User: The target is a DUF559 domain-containing protein from Dietzia.

Target sequence: MRTPRREAAFVRAIYGGEPFLVNSALAAGILTRQDLRTRFRRLHPRVYVRASAELDTAQTIRAAWLWGGPRSVICGGAAGYLAGEAYFGEELVRQEVQLWRPSWRSPPPGIAVRKWTATPEHVLWQGMAVTTPARTAIDLARHLGSDIRAVAALDSMCRSGGTDPDAIAGAAFAMAGQTGVRRVLGLLPAVDPLAESPKESELRLLMRRTDLPMFVSQVEVRDESGGLVSRLDLANRRWKVGLQYDGHEHLTRARRDADSVAMLRLASLGWEVRRVTQGLLNTPRTLTRFVHGAFEKQGWEQPGRQGRPR

Starting minibinder: MPPFIKEFRNKKGHKVFVRYDPSTKTLLIYVNGVYIELEGVTLENPDDISREELRRILEEHGIDPDEIL

Reply: All structures and binding outcomes here are predictions, with no measurements behind them.

User: What do F17->M, N32->T and G33->A do together in the binder?

Reply: This design is predicted to bind far worse than the start. Binder F17, on strand 2, originally lies against target A169, G170 and F173, while loop residues N32 and G33 only graze the area around target P189. The mutant has no reliable placement. Losing the ring is a plausible cause, but the mutations cannot be judged separately.

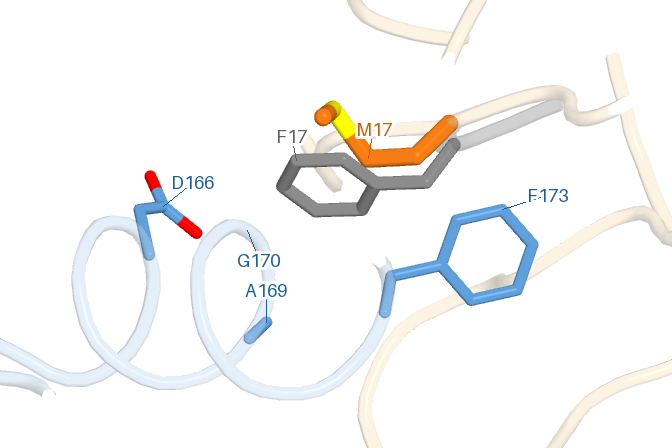
F17->M is overlaid on the earlier pose near target D166, A169, G170 and F173, with the old side chain gray, the new one orange and target residues blue. In every panel, a dashed line is a polar contact in that particular model; the text counts only contacts that most of the models share.

User: What about Y30->M?

Reply: Predicted binding is far worse. On strand 3, binder Y30 rests against target A169, F173 and L185 and hydrogen-bonds to the L185 backbone. No convincing complex emerges with methionine, which probably cannot replace either the broad ring or its hydrogen bond.

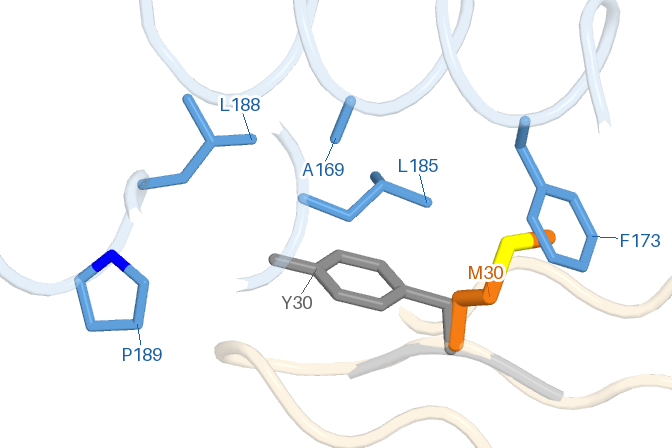
Y30->M is laid onto the earlier pose beside target A169, F173 and L185.

User: And G33->Y?

Reply: It is predicted to bind worse. Binder G33 sits in a loop that skims target L185, G186 and P189, and with tyrosine the docking becomes uncertain. There may be little room for a ring, or the loop may need glycine's backbone freedom.

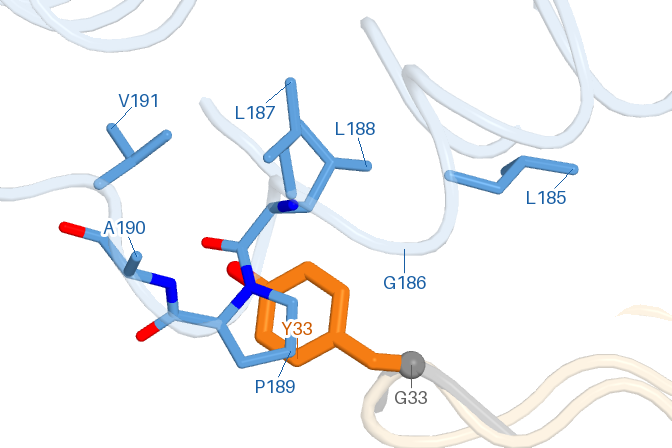
G33->Y is superimposed on the earlier pose near target L185, G186 and P189.

User: How does F17->M fare with Y30->S and Y35->D?

Reply: The combination is predicted to bind far worse, so the start remains the working design. Binder Y35, on strand 4, normally covers target F173, R182 and L185. These mutations strip aromatic rings from around target F173, which probably explains the lack of a settled pose, though no single one can be blamed.

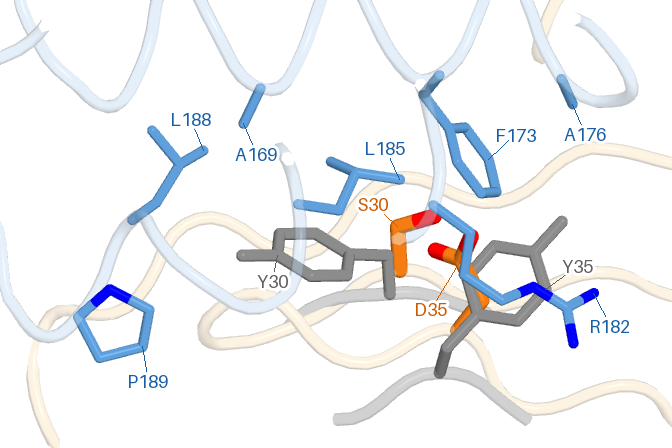
Y35->D and Y30->S are overlaid on the earlier pose near target A169, F173, R182 and L185.

User: What happens with R19->K?

Reply: The design is predicted to bind better, and K19 enters the working design. At this strand 2 position, arginine and lysine both lean on target F173. Each offers a hydrocarbon stem and a positive tip, and the contacts do not explain the gain.

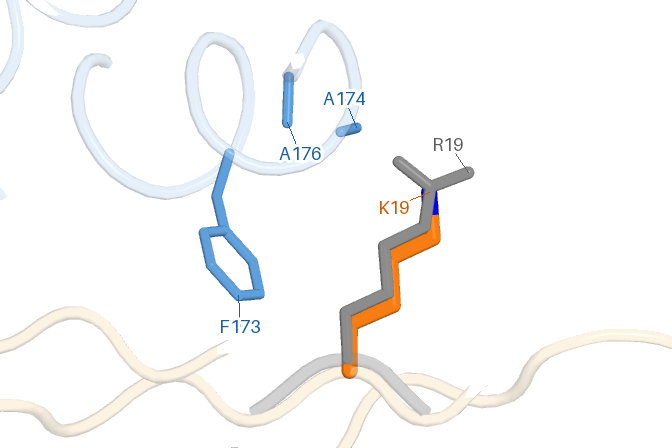
R19->K is shown beside target F173, A174 and A176.

User: How about Y30->I?

Reply: Isoleucine here is predicted to bind far worse than the working design. The tyrosine's packing and its hydrogen bond to target L185 give way to an uncertain placement. Together with the methionine result, this suggests that a nonpolar side chain is not enough at binder position 30.

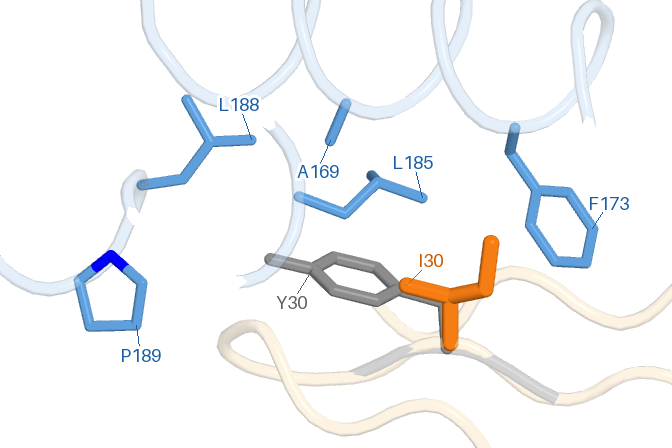
Y30->I is laid onto the earlier pose near target A169, F173 and L185.

User: And Y30->W?

Reply: This one is predicted to bind far better, and W30 joins K19 in the working design. Tryptophan keeps target A169 and F173, gives up L185, and reaches P165, L188 and P189. Its hydrogen bond goes to target D166. A larger flat ring that still donates a hydrogen bond seems to suit this mostly nonpolar helical surface.

Neighboring contacts shift too. Binder K19 gains a hydrogen bond to the target F173 backbone, binder L28 meets target R182, and binder Y35 meets target G186. Meanwhile, target D166 loses its salt bridge with binder R9 and its packing with binder K15, and binder F17 leaves target A169.

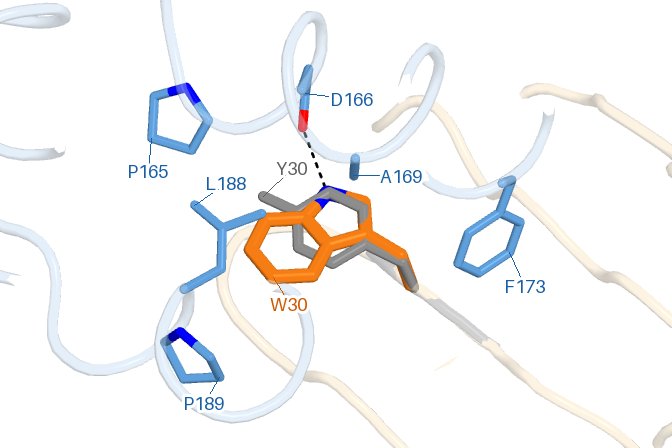
Y30->W is shown with the old binder laid onto the new pose, among target P165, D166, A169, F173, L188 and P189.

User: What does D66->E do?

Reply: Predicted binding is about the same, and the working design keeps D66. Neither acidic side chain makes lasting contact with the target from this binder loop, which fits the lack of effect.

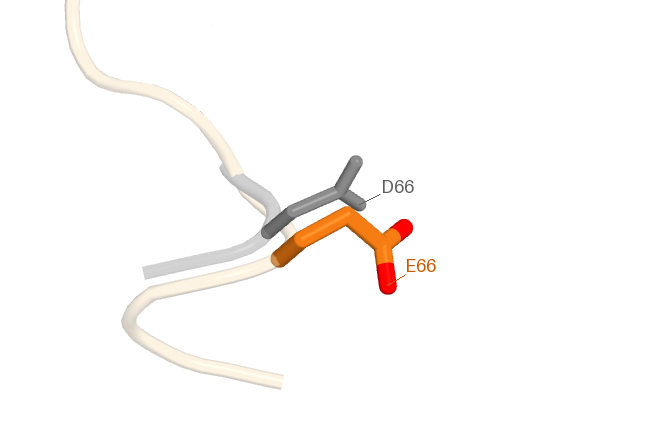
D66->E is shown with no target residue near enough to draw.

User: What about E37->Q?

Reply: The mutant is predicted to bind far worse. In the working design, E37 on strand 4 forms a salt bridge with target R182. Glutamine has a similar shape but is neutral, and it yields no dependable pose, so the negative charge probably matters here.

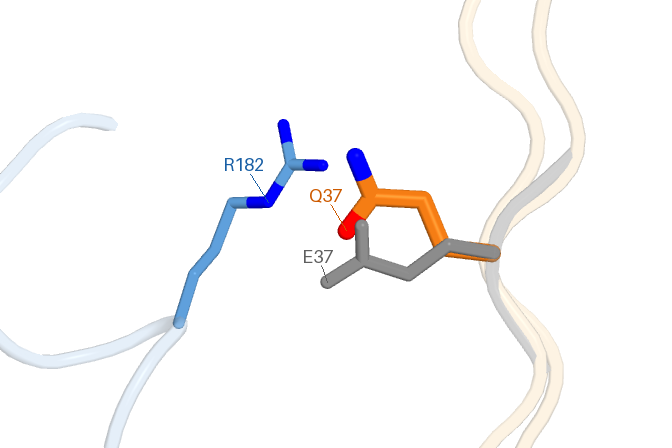
E37->Q is overlaid on the earlier pose beside target R182.

User: How does F17->W fare?

Reply: It is predicted to bind far worse. Tryptophan touches target G170 and F173 just as phenylalanine does, so the contacts leave the loss unexplained. The larger ring may simply fit less well against the target helix.

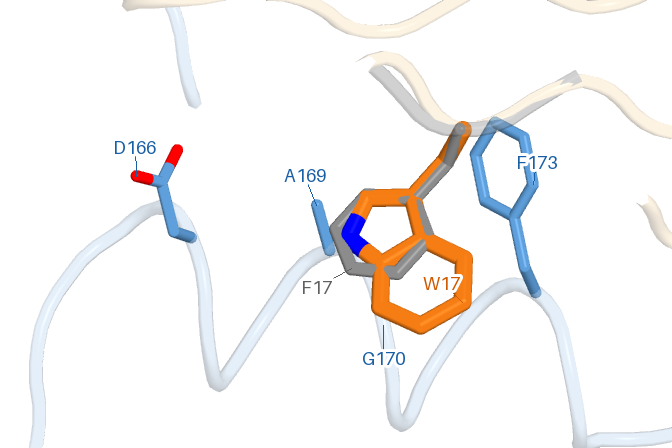
F17->W is shown with target D166, A169, G170 and F173.

User: What if F17->Y, I29->L and Y35->W come together?

Reply: That design is predicted to bind far worse and is set aside. Beforehand, binder F17 meets target G170 and F173, binder I29 only brushes F173, and binder Y35 spreads across target F173, L185, G186 and P189. Afterward, the binder cannot be placed with confidence. Exact shape may matter even among similar side chains, but the responsible mutation is unclear.

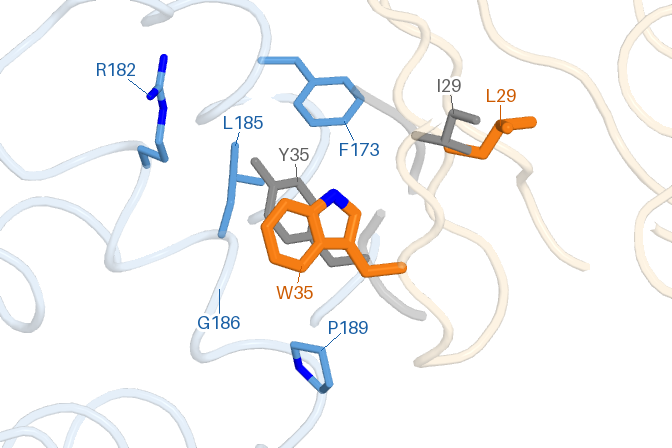
Y35->W and I29->L are shown near target F173, R182, L185, G186 and P189.

User: And K15->L, V18->A and K19->R?

Reply: This design is predicted to bind better, and all three strand 2 mutations enter the working design. Binder L15 packs against target D166, which K15 hardly reaches, and binder F17 regains target A169. Binder A18, like valine, only grazes target F173. The restored binder R19 matches lysine, hydrogen-bonding to the target F173 backbone and resting on F173 and A176. The added packing may account for the gain, but no mutation earns the credit alone.

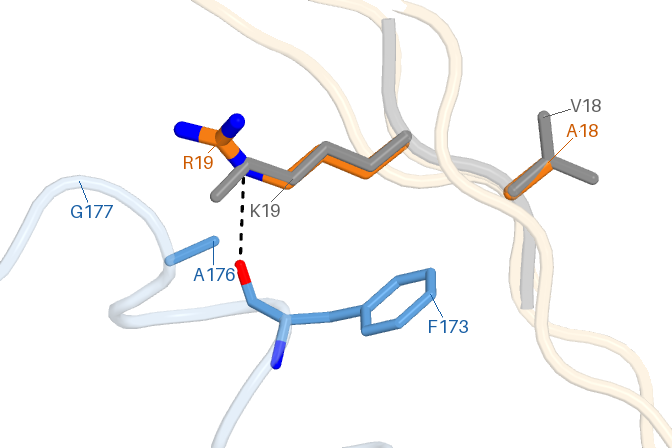
K19->R and V18->A are shown beside target F173, A176 and G177.

User: What does E39->N do?

Reply: Binding is predicted to be essentially unchanged, and the working design keeps E39. This strand 4 glutamate forms a salt bridge with target R182, whereas asparagine holds no steady contact. The bridge seems dispensable, perhaps because binder E37 can pair with the same arginine.

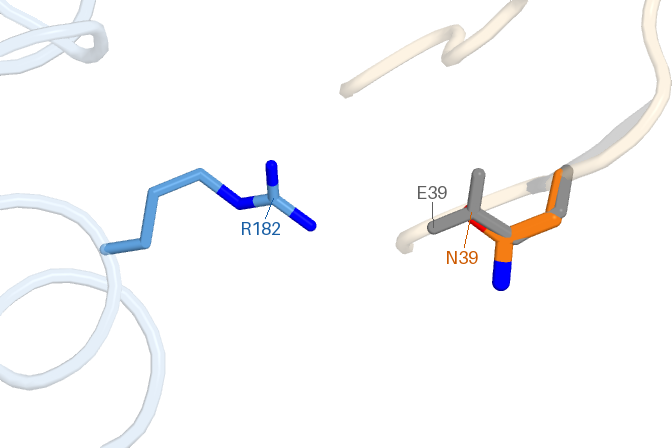
E39->N is shown with target R182.

User: And I29->V?

Reply: With valine, the design is predicted to bind far worse, so I29 stays. This strand 3 residue scarcely touches target F173, yet the mutant has no reliable pose. Direct contacts do not explain that. Isoleucine may instead support the binder's fold, positioning its neighbors L28 and W30.

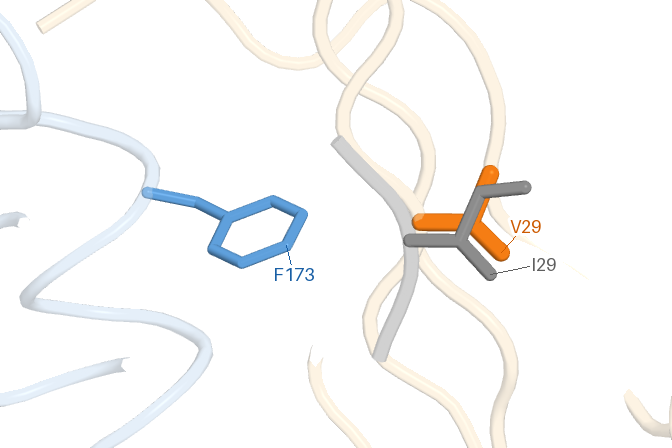
I29->V is superimposed on the earlier pose near target F173.

User: Which design is best overall, and what does this target want from a binder?

Reply: The best design is: MPPFIKEFRNKKGHLVFARYDPSTKTLLIWVNGVYIELEGVTLENPDDISREELRRILEEHGIDPDEIL

It carries K15->L, V18->A and Y30->W, with position 19 back to arginine. It is predicted to bind far better than the start, with a confidently modelled interface.

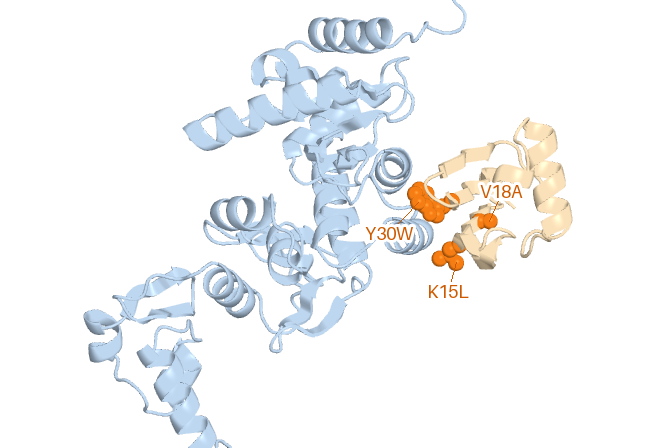
The final complex has the target in pale blue and the binder in pale orange, with side chains that differ from the start as orange spheres.

The predictions favor a sheet that lays aromatic and other nonpolar side chains across the target helices around F173. Binder position 30 does best with tryptophan, a broad ring with a hydrogen-bond donor for target D166. Binder F17 and Y35 extend the aromatic surface, while I5, L15 and L28 add packing. Position 19 suits lysine or arginine, both of which reach the target F173 backbone. Position 37 favors a negative charge facing target R182, while the charge at binder position 39 appears optional.

The predictions argue against methionine or isoleucine at binder position 30, tryptophan at 17, tyrosine at 33 and glutamine at 37. Replacing Y35 looks risky, though that evidence comes only from combined mutations. They also favor keeping I29, despite how little of the target it touches.